Substitutions in an antibody Fv modelled against PhoP

The starting design is an antibody Fv that sits across several helices and the C-terminal tail of its target, the alkaline phosphatase synthesis transcriptional regulatory protein PhoP from Pirellulaceae, possibly represented here by one domain. All structures and binding outcomes below come from computation, and none has been measured.

Target: MSRSTNAKILLVEAERVLADLTAFRLELLGYDLTVVSEGAQARDYLRRSPIDLMIVDTKLPEGDGIEWLTELRLEFKADDFPVMMFSLDPSLESVRRAILAGAQDYLITPFDPTVLEEKVQNLLMLGVTA

Starting design: VH: QVKLVESGGGVVQPGRSLRLSCEASGFTSPLDQYHWVRQAPGKGLEWVAVILLLTGRKYYADSVKGRFTISRDNSKNTVFMQMDSLRAEDTAVYYCHRIALRRRKSFYYWGQGTLVTVSS VL: DIQMTQSPSTLSASVGDRVTITCRASQFIFAFLAWYQQKPGKAPKLLIYKISKLASGVPSRFSGSGSETHFTLTISSLQPDDVATYYCQEGSNYPWTFGQGTKVEIK

Co-folded model of the target and the binder:
């Protein structure tokens, strides 16, 4: 597989249907998906493997994914990889919290798959230097 | 040293058509994007259209929807814009703008522009 | 559609002055804000991406900042080579939108 076209995406999502559909759509575009269901699994993976983008739900088994991201960003900076939040919460306050925690985009679930695909492409371009 | 060369500009009467071409040299990635950006004389930049190579999806500014069509010829590494039902307000320099991903870097390429003048 | 409003439209300053250009978005655009520089007769050039990151080869006197809907481009010490028109641009959703531009001149 070509490394220049197979960007590595880490999906942190406990809802199986959402995780499966997201992974399926992104894998069809040639991305390399790793799916984990818990923040602890994601942190362990990140310590062993570089990624190009993380997608993480605001609802994790451990609790608030936004607070989890705040702590993660002490170890992994925005320049290491961009983060998109998945969330049921459309409020501006939740979006502001996510940005302050170190996220670069926010996608309200459920979503149109074309919106997912476009945001992922934009974030991958954002995560590289110009 | 990627180069973008626009062609197809000219002087036409309102209601007529022109086809712009943007020929790119060098490598093309599935993550590359090709945009058209125009600038009327003495005015600012206006985004016009994009083709996203990964999905083949196309988007247009409201001012040109239904009249302009962006397309691509993969075999020649060329992007086109068919401009139909031209109006005086379409008078502008049209830039081809490529955003390319290579080796975990992005590159922002601009062509030299091609002038389209729509006048009676 | 997102609207991008730049101010001022024209700015005259002396060499060595600190120059600030502002850009306001009509809605959240997250990190998808860029600044372009355009000199007369030339194509635009990327100056800043991701709100605050300098593109390759851009002098360190340029900086970008902002969040949510308010963004600034700063030139810490204006040089003759900085005479140009500057545009902010959002890329969060299609259609993309440029600000109206700010023409920077030397007194």
């Amino acid at each position: 597989m070509s490394r220049s076209t197979n960007a590595k995406i880490l999906l942190v999502e406990a809802e199986r249907v959402l995780a499966d559909l997201t992974a399926f759509r992104l894998e069809l575009l040639g991305y390399d998906l790793t799916v984990v269901s818990e923040g602890a699994q994601a942190r362990d993976y990140l310590r062993r493997s570089p990624i190009d983008l993380m997608i993480v739900d605001t609802k994790l088994p451990e609790g608030d994914g936004i607070e989890w991201l705040t702590e993660l960003r002490l170890e992994f900076k925005a320049d290491d990889f961009p983060v998109m939040m998945f969330s049921l919460d459309p409020s501006l306050e939740s979006v502001r919290r996510a940005i302050l925690a170190g996220a670069q985009d926010y996608l309200i679930t459920p979503f149109d798959p074309t919106v997912l695909e476009e945001k992922v492409q934009n974030l991958l371009m954002l995560g590289v230097t110009a | 040293q990627v180069k973008l060369v626009e062609s197809g500009g000219g002087v036409v009467q309102p209601g007529r058509s022109l086809r712009l071409s943007c020929e790119a040299s060098g490598f093309t990635s599935p993550l590359d994007q090709y945009h058209w950006v125009r600038q009327a004389p003495g005015k600012g930049l206006e985004w016009v259209a994009v083709i996203l190579l990964l999905t083949g999806r196309k988007y247009y500014a409201d001012s040109v929807k239904g009249r302009f069509t962006i397309s691509r010829d993969n075999s020649k590494n060329t992007v086109f814009m068919q401009m139909d039902s031209l109006r005086a307000e379409d008078t502008a320099v049209y830039y081809c703008h490529r955003i390319a991903l290579r080796r975990r870097k992005s590159f922002y390429y601009w062509g030299q522009g091609t002038l389209v003048t729509v006048s009676s | 559609d997102i609207q991008m409003t730049q101010s001022p439209s024209t700015l005259s300053a002396s060499v060595g002055d600190r120059v600030t250009i502002t850009c306001r978005a009509s809605q959240f655009i997250f990190a998808f804000l860029a600044w372009y520089q355009q000199k007369p007769g030339k194509a635009p050039k990327l100056l800043i991406y991701k709100i605050s990151k300098l593109a390759s080869g851009v002098p360190s006197r340029f900086s970008g900042s902002g969040s949510e809907t308010h963004f600034t481009l700063t030139i810490s010490s204006l040089q003759p080579d900085d005479v140009a028109t500057y545009y902010c641009q959002e890329g969060s959703n299609y259609p993309w939108t440029f600000g109206q531009g700010t023409k920077v001149e030397i007194k």

Numbering is sequential along each chain. Binder residues are marked VH or VL, and unmarked residues belong to the target.

VH Leu54 and VH Thr55 rest on Leu29, VH Arg57 pairs with Glu117, and VH Tyr59 hydrogen bonds to Glu118. CDR-H3 reaches Met125, Asp52 and the tail. VL Phe28 and VL Phe30 cover Val95 and Ile99, while VL Phe32 lies against Asn122, Leu123 and Leu126. Salt bridges link VL to Asp79 and Arg96. Each design is made from the template, meaning the best design so far.

1. What happens when VH L31V shortens a side chain in CDR-H1? Predicted affinity falls sharply. The leucine's backbone hydrogen bonds to Gln121, but with valine the Fv cannot be placed reliably on the target. Valine branches close to the backbone and may disturb the loop's shape, though there are no dependable new contacts to confirm this. The starting design remains the template.

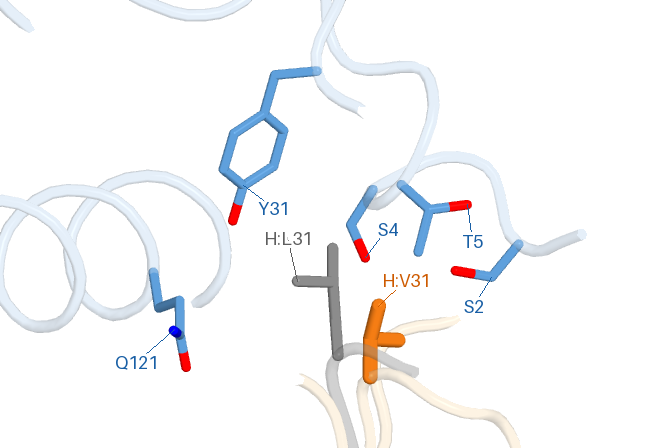
VH L31V is shown with target Thr5, Tyr31 and Gln121, with the old side chain gray, the new one orange and target residues blue. The close-ups each come from a single predicted structure, whose polar contacts are dashed; the discussion ignores those that don't recur across predictions.

2. How do VH R104M and VL S92A fare together? They make a far poorer predicted binder, with no trustworthy binding arrangement. VH Arg104 in CDR-H3 forms a salt bridge with Asp52, which neutral methionine cannot supply, while VL Ser92 in CDR-L3 only grazes Asn122. The lost charge is a plausible cause, but neither substitution is tested alone, and neither is kept.

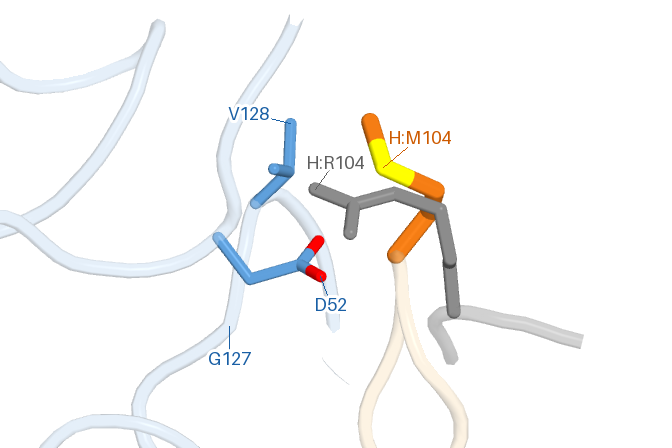
VH R104M is shown with target Asp52, Gly127 and Val128.

3. What does VH L101R do in CDR-H3? It is predicted to improve binding. Leucine lies against Met125 and Val128. Arginine still touches Met125, and adds packing against Leu124, a hydrogen bond to that residue's backbone and a salt bridge with Asp52. Its long stem and charged tip appear to suit a greasy patch bordered by an acid, even though some tail contacts are lost. This design becomes the template.

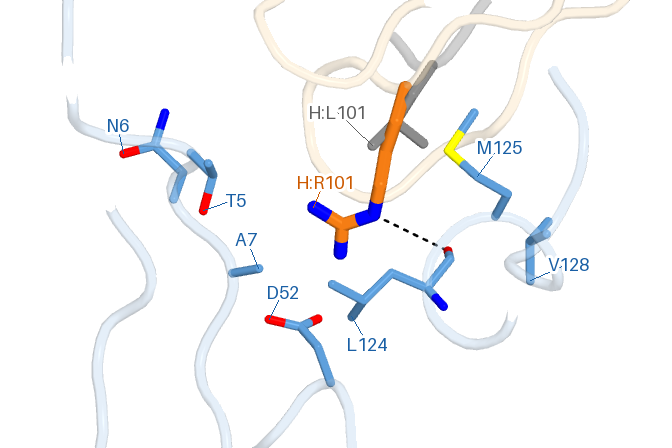
VH L101R is shown with target Asp52, Leu124, Met125 and Val128.

4. What follows from VH P30H in CDR-H1? Predicted affinity is much lower. Proline rests against Thr5, whereas histidine merely brushes Leu29. Neighbouring VH Leu31 stops packing against Gln121, and VL Tyr49 loses a hydrogen bond to the Thr129 backbone. Proline's rigid ring may help position the loop, and it stays in the template.

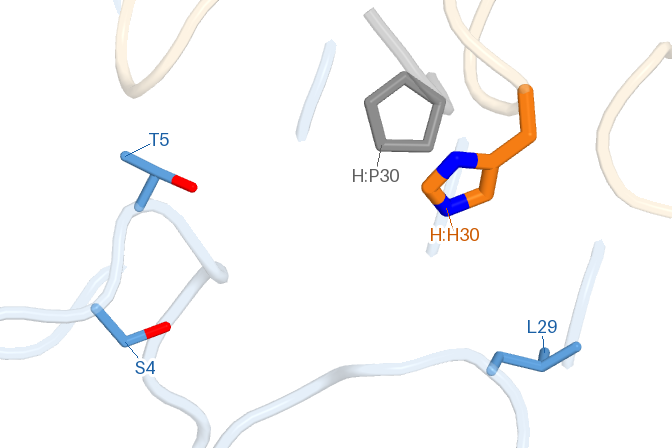
VH P30H is shown with target Ser4, Thr5 and Leu29.

5. What if VH R104F and VL K53L exchange two positive charges for hydrophobic groups? The pair is predicted to impair binding severely and is dropped. Phenylalanine lies against Pro50 and Asp52, and the CDR-L2 leucine against Asp79, but the salt bridges to both aspartates are gone. VH Leu31 also loses its hold on Gln121. Nonpolar contact seems a poor replacement for charge pairing here, although each substitution's share is unknown.

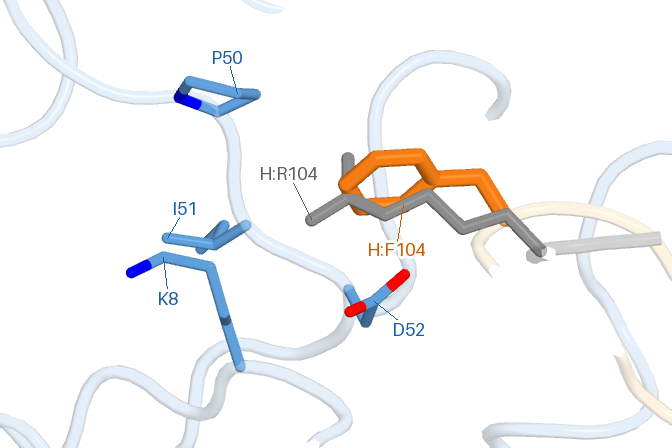
VH R104F is shown with target Lys8, Pro50 and Asp52.

6. How does the interface respond to VL A31F with VL S56V? Predicted affinity rises. In CDR-L1, alanine touches Gln104, while phenylalanine also reaches Ile99. In CDR-L2, valine retains serine's backbone hydrogen bond to Thr129 and its contact with Ala130, and adds packing against Thr129. Both extend the surface covered, so either or both could explain the gain. Both enter the template.

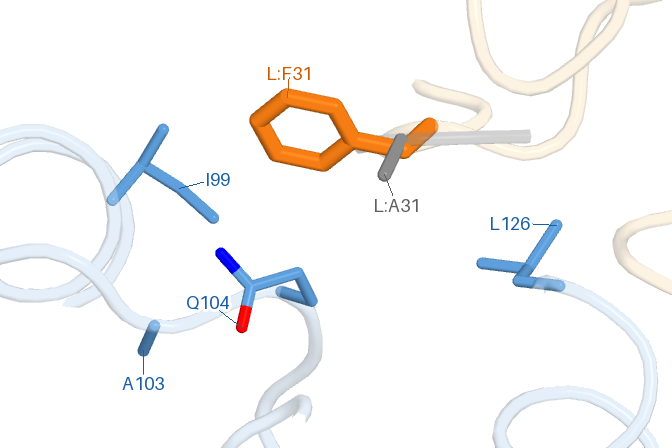
VL A31F is shown with target Ile99, Gln104 and Leu126.

7. What is the effect of VH Q33H in CDR-H1? It is predicted to be very harmful. Glutamine only skims Gln121, Asn122 and Met125, whereas histidine settles against Met125. Some packing appears elsewhere, but VH Leu31 loses its packing with Gln121 and VL Tyr49 its bond to the Thr129 backbone. Design 4 shows the same losses, suggesting that the ring shifts how the Fv sits. Glutamine stays.

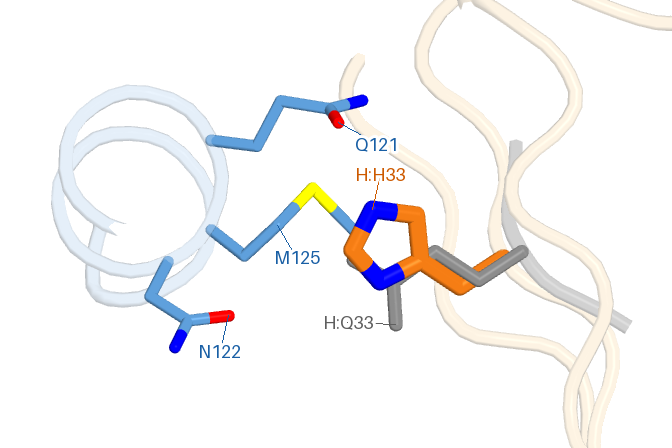
VH Q33H is shown with target Gln121, Asn122 and Met125.

8. What comes of combining VH L52R in CDR-H2 with VL S92Y? Predicted affinity is about the same. Both original residues make only glancing contact. Arginine now forms a salt bridge with Glu118 and hydrogen bonds to Gln121 and Asn122, while tyrosine bonds to Asp105 and Lys119. Meanwhile, VH Pro30 loses its packing with Thr5, and VH Lys105 with Ala130. These losses, or the cost of stripping water from polar groups, may cancel the gains. The template is unchanged.

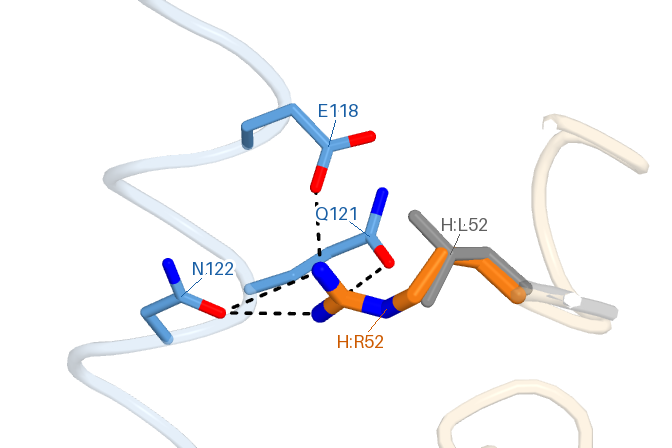
VH L52R is shown with target Glu118, Gln121 and Asn122.

9. What happens when VL F31K puts a charge in CDR-L1? The result is a much poorer predicted binder. Phenylalanine covers Ile99 and Gln104, while the lysine design has no reliable placement. Since earlier templates manage with alanine here, losing the ring is unlikely to be the whole explanation, and a positive charge may be unwelcome beside this hydrophobic patch. Phenylalanine is retained.

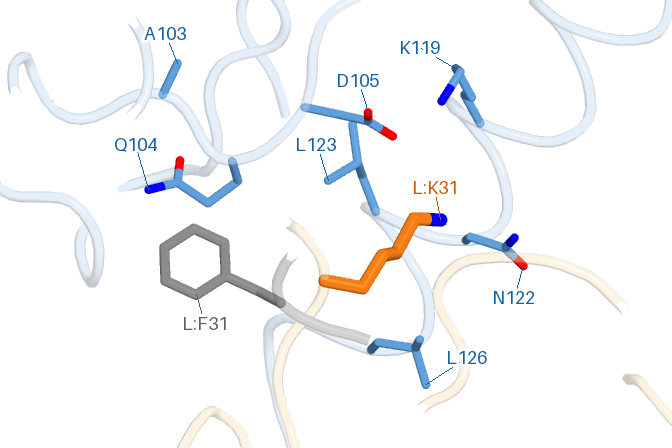
VL F31K is shown with target Gln104, Asp105, Lys119 and Leu126.

10. How do VH R103I in CDR-H3 and VL Y94F in CDR-L3 affect the design? Predicted affinity is lower, and neither is carried forward. VH position 103 has no lasting target contact with either side chain, and VL position 94 gives up a faint touch on Asn122. VL Gly91 gains a backbone hydrogen bond to Asn122, while VH Lys105 stops packing against Ala130. These contacts do not clearly explain the decline.

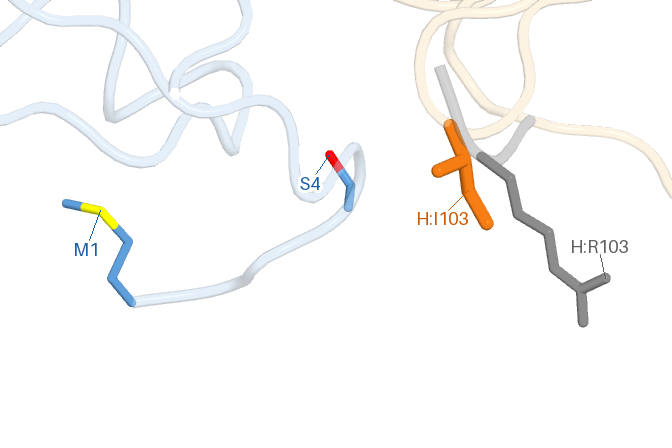
VH R103I is shown with target Met1 and Ser4.

11. What does VL S92Y do alone? It gives a better predicted binder and joins the template. Where serine hardly reaches Asn122, tyrosine hydrogen bonds to Asp105 and Lys119, and its backbone bonds to Asn122. The ring apparently carries a hydroxyl to partners beyond serine's reach. Design 8 comes from the same template, so the comparison suggests that VH L52R offsets this benefit despite its own new bonds.

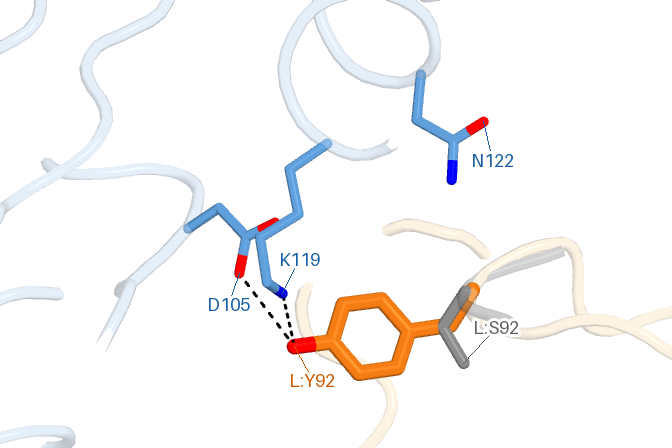
VL S92Y is shown with target Asp105, Lys119 and Asn122.

12. What about the framework substitution VL Y49R? Predicted affinity is essentially unchanged. Tyrosine lies against Val128 and Thr129, whereas arginine hydrogen bonds to the backbone of Leu126 and Val128. CDR-H3 gains some tail contacts but loses others, including the backbone bonds from VH Ser106 to Val128 and Ala130. This looks like an even trade between ways of holding the tail, and the template keeps tyrosine.

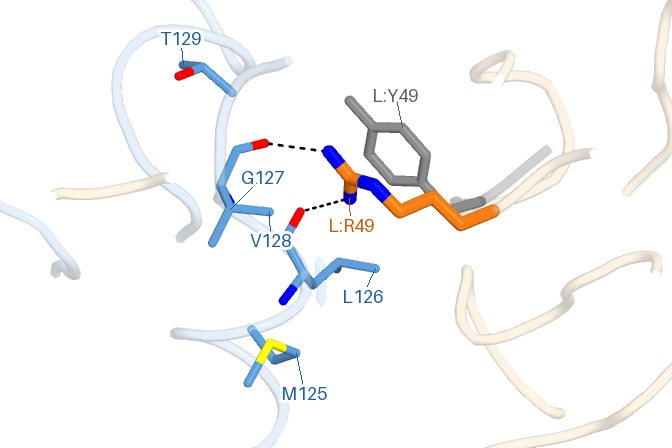
VL Y49R is shown with target Leu126, Val128 and Thr129.

13. How does VH P30H behave on the present template? It is predicted to impair binding, though less severely than in design 4. Proline's contact with Thr5 disappears, and histidine finds no stable partner. VH Leu31 loses its packing with Tyr31 and Gln121, along with its backbone hydrogen bond. This again suggests that proline positions its neighbour, and the substitution is discarded.

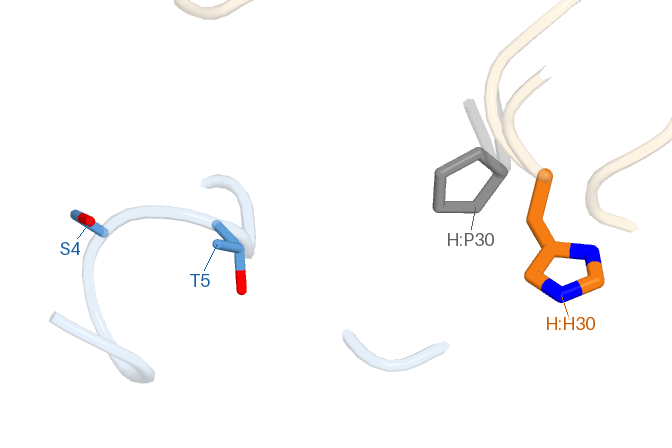
VH P30H is shown with target Ser4 and Thr5.

14. What does VH I99H change in CDR-H3? It is predicted to be harmless, with no clear gain. Both side chains rest against Met125, and histidine adds a hydrogen bond to its backbone, while VL Tyr92 picks up packing with Asp105. The new bond may only repay the cost of burying a polar ring. Isoleucine stays.

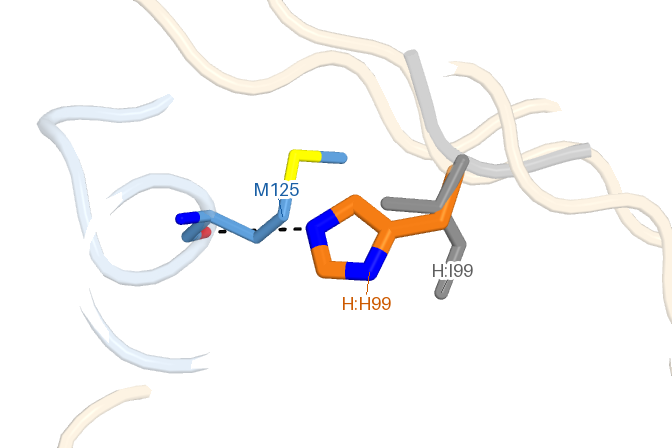
VH I99H is shown with target Met125.

The best overall is design 11, which carries VH L101R with VL A31F, VL S56V and VL S92Y. It is a far better predicted binder than the starting design, and its interface is modelled with confidence.

Final design: VH: QVKLVESGGGVVQPGRSLRLSCEASGFTSPLDQYHWVRQAPGKGLEWVAVILLLTGRKYYADSVKGRFTISRDNSKNTVFMQMDSLRAEDTAVYYCHRIARRRRKSFYYWGQGTLVTVSS VL: DIQMTQSPSTLSASVGDRVTITCRASQFIFFFLAWYQQKPGKAPKLLIYKISKLAVGVPSRFSGSGSETHFTLTISSLQPDDVATYYCQEGYNYPWTFGQGTKVEIK

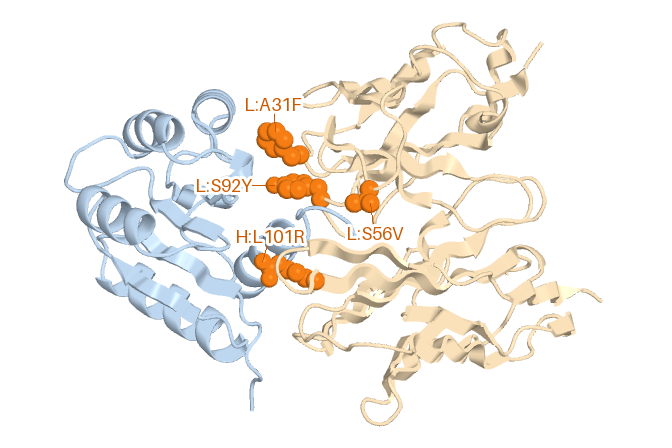
The whole final complex is shown with the target pale blue, the binder pale orange and the side chains that differ from the start as orange spheres.

Against this target, the predictions favor hydrophobic cover bordered by well-placed polar partners. Phenylalanines at VL 28, 30, 31 and 32 cover the surface around Val95, Ile99, Leu123 and Leu126, although the gain with VL Phe31 cannot be separated from that of VL Val56 at the tail. Arginine at VH 101 links Leu124 and Met125 to Asp52, and tyrosine at VL 92 reaches Asp105 and Lys119. The predictions also favor positive charges at VH 104 and VL 53, facing Asp52 and Asp79, though that evidence comes from paired substitutions.

In CDR-H1, they favor keeping VH Pro30, VH Leu31 and VH Gln33, probably to preserve the fit against Gln121. They argue against histidine at VH 30 or 33, valine at VH 31, lysine at VL 31, and VH R103I combined with VL Y94F. Arginine at VL 49 and histidine at VH 99 are tolerated, but there, as at VH 52, new polar bonds bring no clear rise in predicted affinity.